# Nanobody recognition of a Chloroflexota Smr domain-containing protein

The target was an Smr domain-containing protein from Chloroflexota.

Target sequence: MPYQRPDQSNLYKLMSLSTEINLRHLSVRLGKEKLESYIDRAAAAGIVIIKIIHGRSGGDMRRATHELLERHPLVTDFEHPAAPSEGGPGVTIAKLVHIQN

Starting nanobody, numbered sequentially along the chain: EVQLVESGGGVVQPGGSLRLSCAASGFTLSNYIMHWYRQAAGIERELIASIFPNGKTKYVKSVKGRFTISRDNSENTMYLQMNSLRAEDTGLYYCAKLEGPVYDVSRGRWKVPLYWGQGTLVTVSS

Predicted starting complex, target first:
């Protein structure tokens, strides 16, 4: 069976998950790893809109973020740059699937 | 009980077209997020197209405008129409069903795994 329902102890790990993730000051490799793990957790927690803070300089983290989002099975769509009030060019907003139980 | 069976692969020349099918059984296809992946020799499987329960579709840049994902709910079947094929499109094509979230106790993390079909081979060569 590919599904396993969470028990009570595991549910608490999801209830405090932030709707934003900060990738600044990470290597591109570590940023991708952190983002990949976060998306799985966010989707499991029922979060459907996430803010990804990748920064402006060099563009390497931004490009890596967009490549990951484009290929990620849980990502419906994403927008960049974010609105100025949301952080502008240093931020990408992604929409995640709403998973049925 | 869940099965995914891909078909429609073959050998075509560059610029040609193919239509892949993914026949699903054991679940109602339109209730789940469904994906097409491909795997070229020596690289990891890559997502190329998705269709969501509400009918929204998503494509990676390398196939956007050339490939179209669709489904026929009465036949419980998903399709991938591939036009303007290029040599770099050569590979095994898989359909995949998104499963619900599970907790991986051994790694201490949540996962949302995929259930895979067996794959159908597409070869684009002159």
């Amino acid at each position: 069976m590919p599904y396993q329902r969470p028990d009570q102890s595991n549910l608490y790990k999801l209830m405090s998950l932030s709707t934003e993730i900060n990738l600044r000051h990470l290597s591109v490799r570590l940023g991708k790893e952190k983002l990949e793990s976060y998306i799985d957790r966010a989707a499991a927690a029922g979060i459907v809109i996430i803010k990804i803070i990748h920064g402006r300089s060099g563009g390497d983290m931004r490009r890596a973020t967009h490549e990951l989002l484009e290929r990620h099975p849980l990502v419906t769509d994403f927008e960049h740059p974010a609105a100025p009030s949301e952080g502008g060019p240093g931020v990408t907003i992604a929409k995640l699937v709403h998973i049925q139980n | 009980e869940v099965q995914l069976v891909e078909s429609g692969g073959g050998v075509v020349q560059p610029g040609g077209s193919l239509r892949l099918s993914c026949a699903a059984s054991g679940f109602t296809l339109s209730n789940y997020i469904m994906h097409w992946y491909r795997q070229a020799a020596g690289i990891e499987r890559e997502l190329i197209a998705s269709i969501f329960p509400n009918g929204k579709t998503k494509y990676v840049k390398s196939v956007k405008g050339r490939f179209t994902i669709s489904r026929d709910n009465s036949e419980n079947t998903m399709y991938l129409q591939m036009n303007s094929l290029r040599a770099e499109d050569t590979g095994l094509y898989y359909c995949a069903k998104l499963e619900g979230p599970v907790y991986d106790v051994s790694r201490g993390r949540w996962k949302v795994p995929l259930y895979w079909g067996q794959g159908t081979l597409v070869t684009v060569s002159s």

All structures and binding outcomes here were predicted by modelling, and none was measured.

## The binder's CDR3 loop

The first round combined K56N in the binder's CDR2 with P101N and V102N in CDR3. The starting design could not be placed reliably on the target, so the contacts of its residues were unknown. This variant was predicted to be a weaker binder than the start. It too lacked a dependable pose, leaving the cause open.

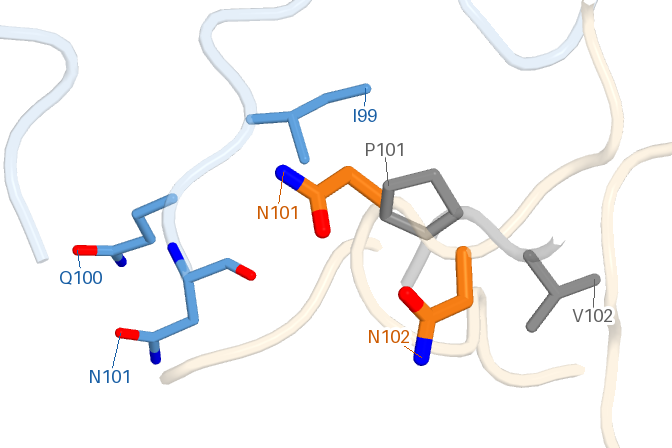
Binder replacements P101N and V102N near target I99, Q100 and N101, with the old binder laid onto the new pose, old side chains in gray, new ones in orange and target residues in blue. These views use one predicted model apiece and draw its polar contacts as dashes; the description keeps to bonds found in a majority of the models.

Y103A cut an aromatic CDR3 side chain down to a methyl group. The replacement was worth a look because it impaired predicted binding. The ring may have offered useful surface, but neither design revealed a partner for it.

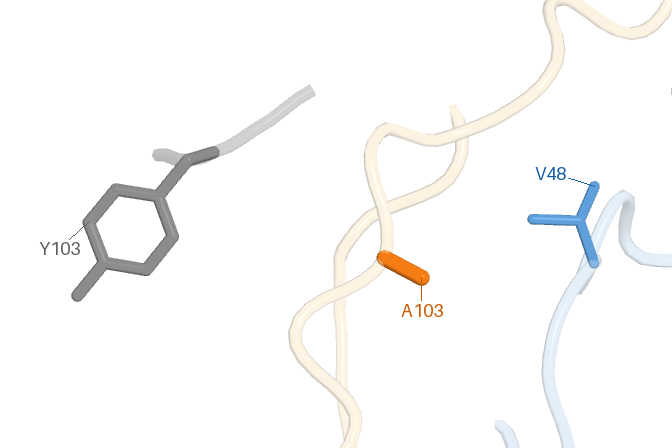
Binder Y103A near target V48, with the old binder laid onto the new pose.

G100A added a methyl group to a CDR3 glycine. The model estimated that this diminished binding. Contacts remained uncertain, although glycine allows backbone shapes that other residues resist, and the loop may have needed one.

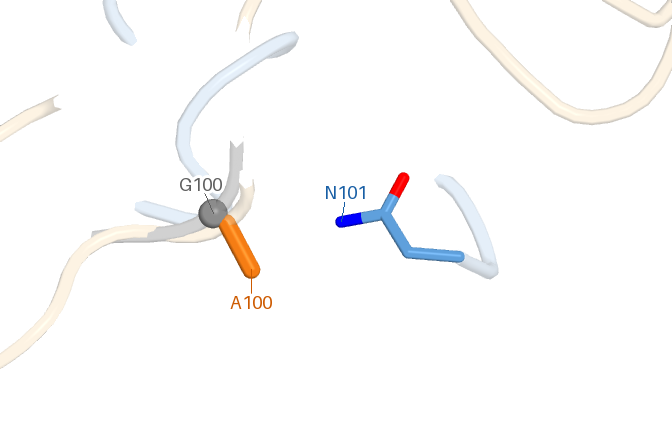
Binder G100A near target N101, with the old binder laid onto the new pose.

L114I moved a side-chain branch closer to the backbone late in CDR3. The binder bearing it was expected to engage the target less tightly than the start. No trustworthy pose emerged to explain why.

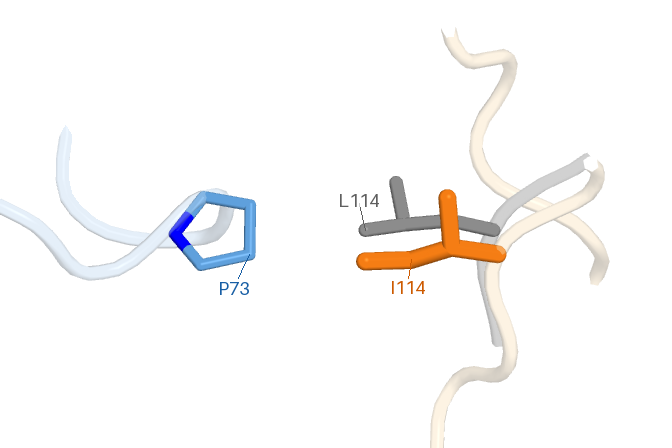
Binder L114I near target P73.

The next round brought together E99W, Y103Q and L114F, adding two aromatic side chains to CDR3 and removing another. The variant was a weaker predicted binder than the start. Its placement was unresolved, and no single replacement could be blamed.

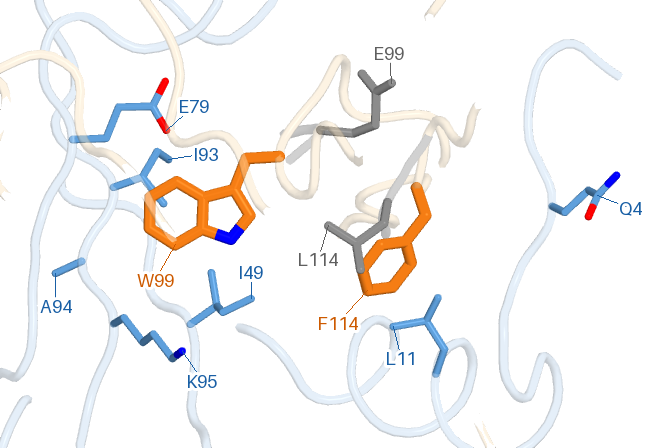
Binder E99W and L114F with target Q4, L11, I49, E79 and I93 to K95, the old binder laid onto the new pose.

W110Y exchanged a CDR3 indole for a smaller phenol ring. It merited attention because it impaired binding in the model, again without a settled pose to show the reason. The start remained the best design so far.

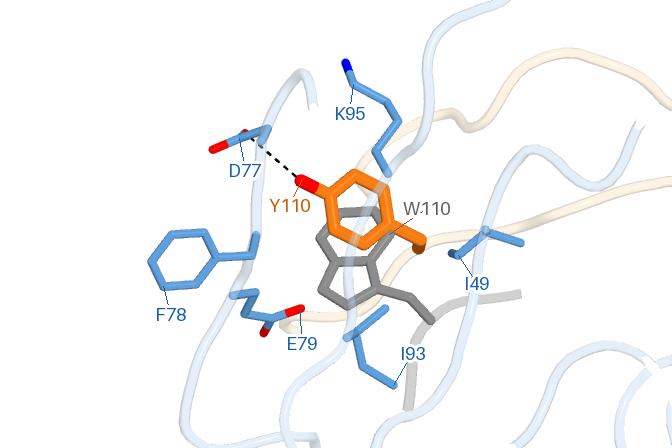
Binder W110Y with target I49, D77 to E79, I93 and K95, the old binder laid onto the new pose.

## CDR1 and its neighbouring loops

I33V removed one methyl group from a CDR1 residue whose contacts were unknown. The model estimated that this greatly boosted binding, and the variant became the best design so far. The nanobody now had a well-defined pose, with its V33 resting against target V97. Valine kept the branched, hydrophobic character of isoleucine, so the gain plausibly came from a better fit in limited space.

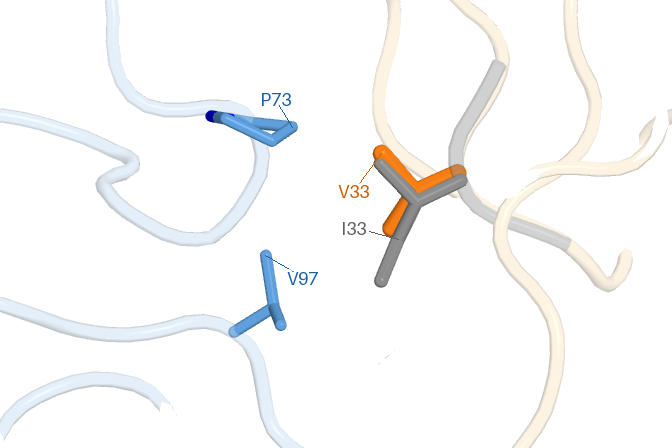
Binder I33V with target P73 and V97.

On that background came K58F, L98V and W110M. Binder K58 had hydrogen-bonded to the target backbone at E70, H72 and V75, L98 had touched target L74 and V97, and W110 had lain across target P6, N10, L14 and A44. The resulting binder was predicted to engage far less tightly than the best design so far and was dropped. The pose became uncertain again. Phenylalanine cannot supply lysine's side-chain hydrogen bonds, and the other replacements reduced hydrophobic surface, so any of them could have contributed.

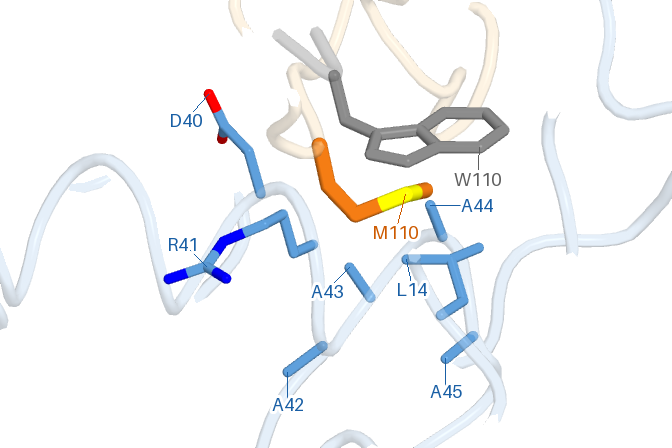
Binder W110M with target L14 and D40 to A45, the variant laid onto the earlier design's pose.

## CDR3 against the target's A44 and L74

P101L, Y103W and L114F were tried together. Binder P101 had touched target A44 and I99, Y103 had met target N10 and shared a backbone hydrogen bond with target Q4, and L114 had no lasting partner. This variant was a stronger predicted binder and became the best design so far. L101 reached target A43, A44 and L74, W103 kept N10 without the Q4 bond, and F114 met target P73. Among other shifts, binder K58 gained a hydrogen bond to the backbone of target L69. Added hydrophobic contact may have helped, but this round alone could not assign the credit.

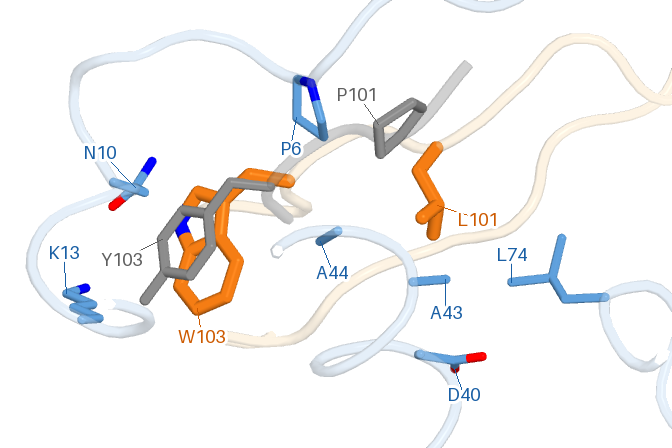
Binder P101L and Y103W with target P6, N10, K13, D40, A43, A44 and L74.

L101P then restored proline in place of the leucine that lay against target A43, A44 and L74. The reversal was instructive because it severely impaired predicted binding, and leucine was kept. Proline returned to target A44 and I99, while binder W110 lost target D40. Leucine's longer nonpolar side chain probably bridged the helical alanines and L74 in a way that proline's compact ring could not.

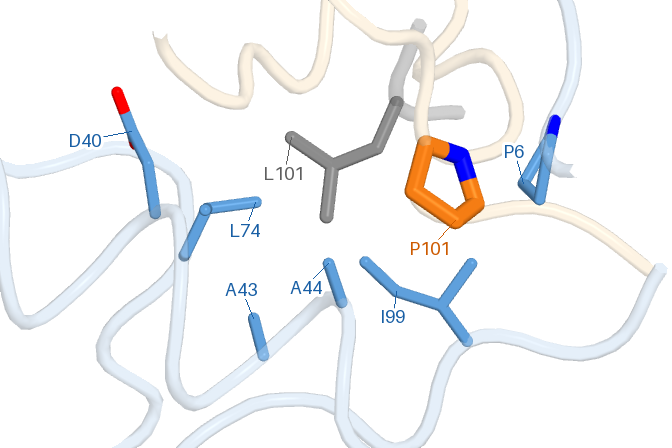
Binder L101P with target P6, D40, A43, A44, L74 and I99.

L101P was next combined with W103Y and V105D. Binder L101 had spanned the same patch, W103 had touched target N10, and V105 had no regular contact. The model estimated that the combination sharply diminished binding. The pose shifted, with P101 against target Y3, A43 and A44, Y103 still on N10, and D105 only grazing it. Binder H35 lost its hydrogen bond to the backbone of target P73. Proline again missed target L74 and was a likely contributor, though the other replacements were not isolated.

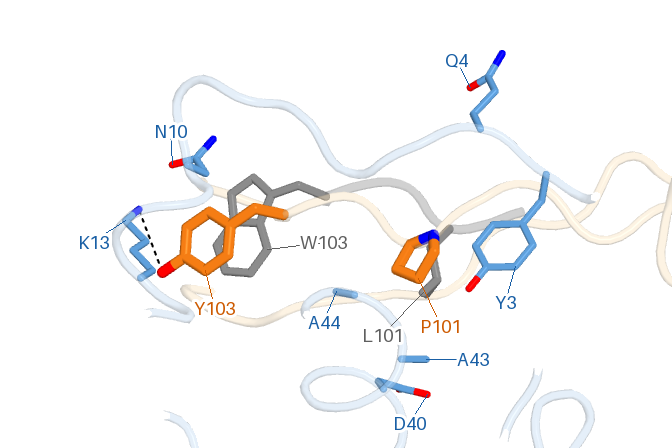
Binder L101P and W103Y with target Y3, Q4, N10, K13, D40, A43 and A44.

V112Y enlarged a binder residue that had rested on target L74. The binder bearing it was expected to engage far less tightly than the best design so far. Tyrosine touched target D40, H72, P73 and L74, while binder W110 lost target L14. Despite its wider reach, the ring may have crowded the site and disturbed the tryptophan's seating. Valine stayed.

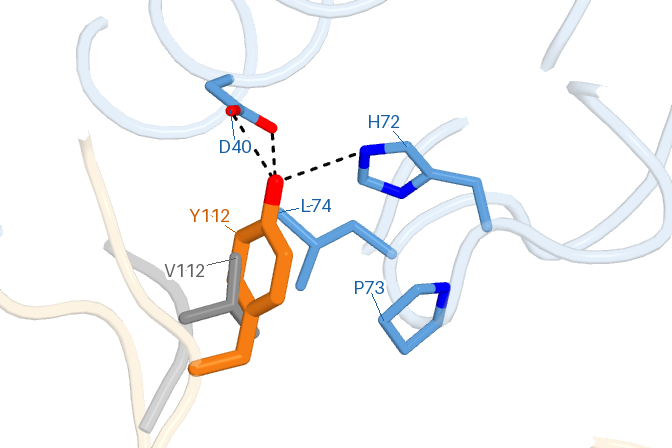
Binder V112Y with target D40, H72, P73 and L74.

The following round joined W103Y, P113A and F114L. Binder W103 had contacted target N10 and F114 target P73, whereas P113 had no consistent partner. The variant was a stronger binder in the prediction and became the best design so far. Y103 kept N10, and neither A113 nor L114 steadily touched the target, but binder L101 gained target D40 and V112 gained P73. Removing the proline may have let the loop settle more closely, although its effect could not be separated from the two reversions.

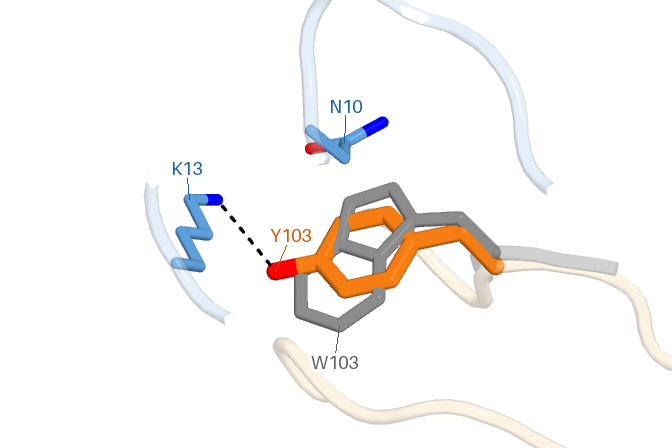
Binder W103Y with target N10 and K13.

## The target's Y3 and its backbone from L69 to V75

Y59H, L98V and G100Y came next. Binder Y59 had only brushed target E70, and G100 target Y3, while L98 had packed against target Y3, L74 and V97 and hydrogen-bonded to Y3 through its backbone. The set deserved notice because it greatly impaired predicted binding. H59 had no stable contact, and V98 and Y100 merely skimmed the target. Binder Y32 and V33 lost their hold on Y3, and K58 its bond to target L69. A shorter side chain at 98, added bulk at 100, or both may have loosened this region.

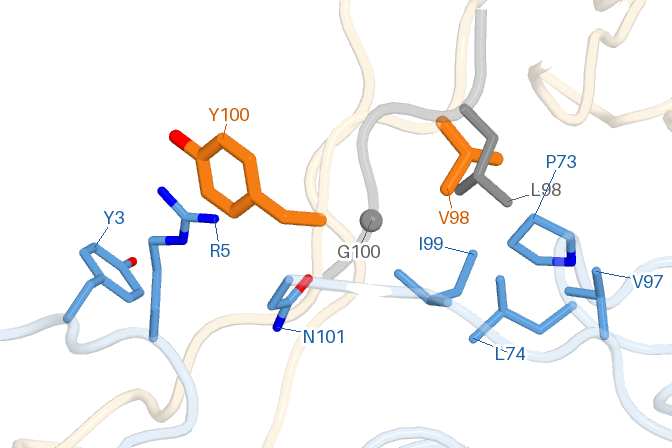
Binder L98V and G100Y with target Y3, R5, P73, L74, V97, I99 and N101.

Y32M, K58H and V112R altered all three binding loops. Binder Y32 had leaned on target P2 and Y3, K58 had hydrogen-bonded to the target backbone at L69, E70, H72 and V75, and V112 had covered target P73 and L74. The model estimated that binding was greatly diminished, and it could no longer place the nanobody with confidence. Histidine's shorter reach and arginine's bulk and charge on a nonpolar patch were plausible causes, neither tested alone.

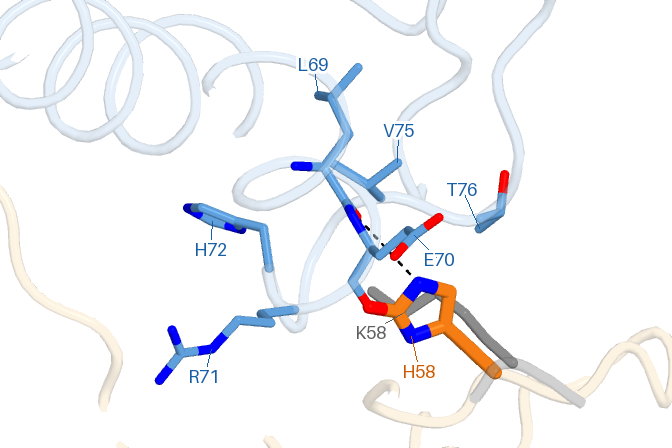
Binder K58H with target L69 to H72, V75 and T76.

G100M put a long side chain on the glycine that had lightly touched target Y3. This binder was predicted to engage far less tightly than the best design so far. Methionine found no lasting partner, and binder Y32, V33 and L98 lost contacts with Y3, although V102 gained one. Since alanine had also fared worse here, the loop probably depended on glycine's small size or backbone freedom.

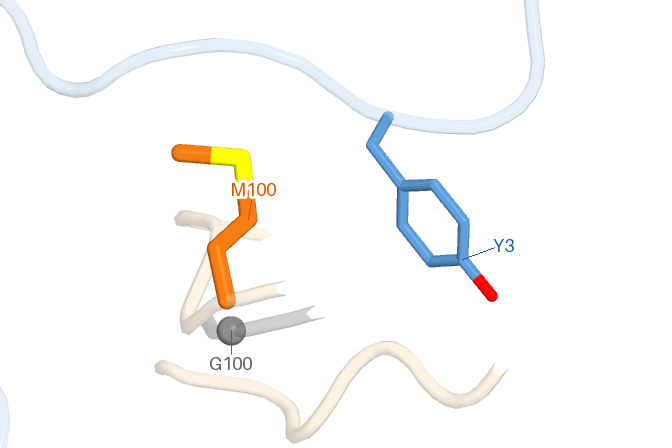
Binder G100M with target Y3.

Y32F, F52R and K58R were made together. Binder Y32 had touched target P2 and Y3, F52 had lain on target T76, and K58 had held the backbone between target L69 and V75. The variant was a much weaker predicted binder and was set aside. F32 made no steady contact, R52 kept T76, and R58 bonded to E70, H72 and V75 but not L69. Binder V33 and L98 also lost contacts with Y3. The tyrosine hydroxyl or lysine's compact charged tip may have mattered, but F52R could not be excluded.

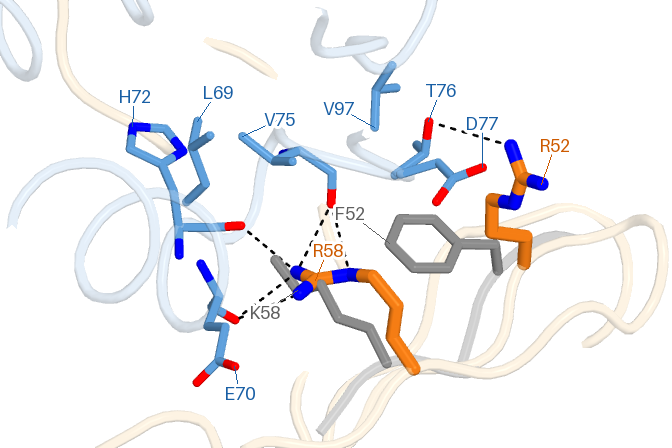
Binder K58R and F52R with target L69, E70, H72, V75, T76, D77 and V97.

L98M substituted an unbranched side chain for the leucine seated among target Y3, L74 and V97. It was of interest because it impaired computed binding, so leucine remained. Methionine kept L74 and V97 but lost Y3, as did binder Y32 and V33. Leucine's particular length and branching probably helped hold that target tyrosine against CDR1.

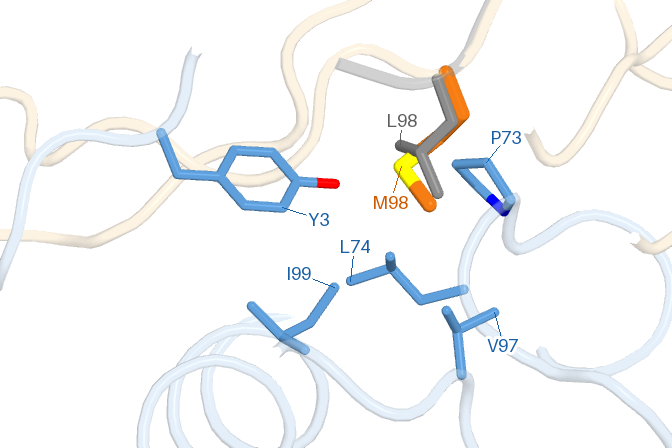
Binder L98M with target Y3, P73, L74, V97 and I99.

## The interface as a whole

The best design overall carried I33V, P101L and P113A. It had a confidently modelled interface and was predicted to bind far better than the start.

Final sequence: EVQLVESGGGVVQPGGSLRLSCAASGFTLSNYVMHWYRQAAGIERELIASIFPNGKTKYVKSVKGRFTISRDNSENTMYLQMNSLRAEDTGLYYCAKLEGLVYDVSRGRWKVALYWGQGTLVTVSS

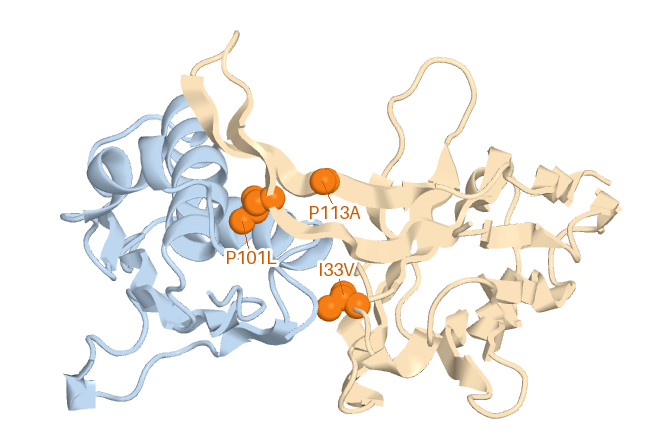
The whole final complex, with the target in pale blue, the binder in pale orange and side chains that differ from the start as orange spheres.

The predictions favored closely fitted hydrophobic side chains, most clearly valine at binder position 33 against target V97, and leucine at 101 across target A43, A44 and L74. Single replacements also supported leucine at 98 beside target Y3, glycine at 100, and a compact valine at 112 over target P73 and L74. Tryptophan was preferred at 110, where it spanned the target's helical surface around N10, L14 and A44, and an aromatic ring at 103 beside N10.

On the polar side, the favored design used binder K58 and H35 to hydrogen-bond to the target backbone and K56 to form a salt bridge with target D77, while Y32 covered target P2 and Y3. None of these was varied alone, so their individual importance was less certain. The predictions argued against proline at 101, a side chain at 100, bulk at 112, and changes that pulled the binder away from target Y3.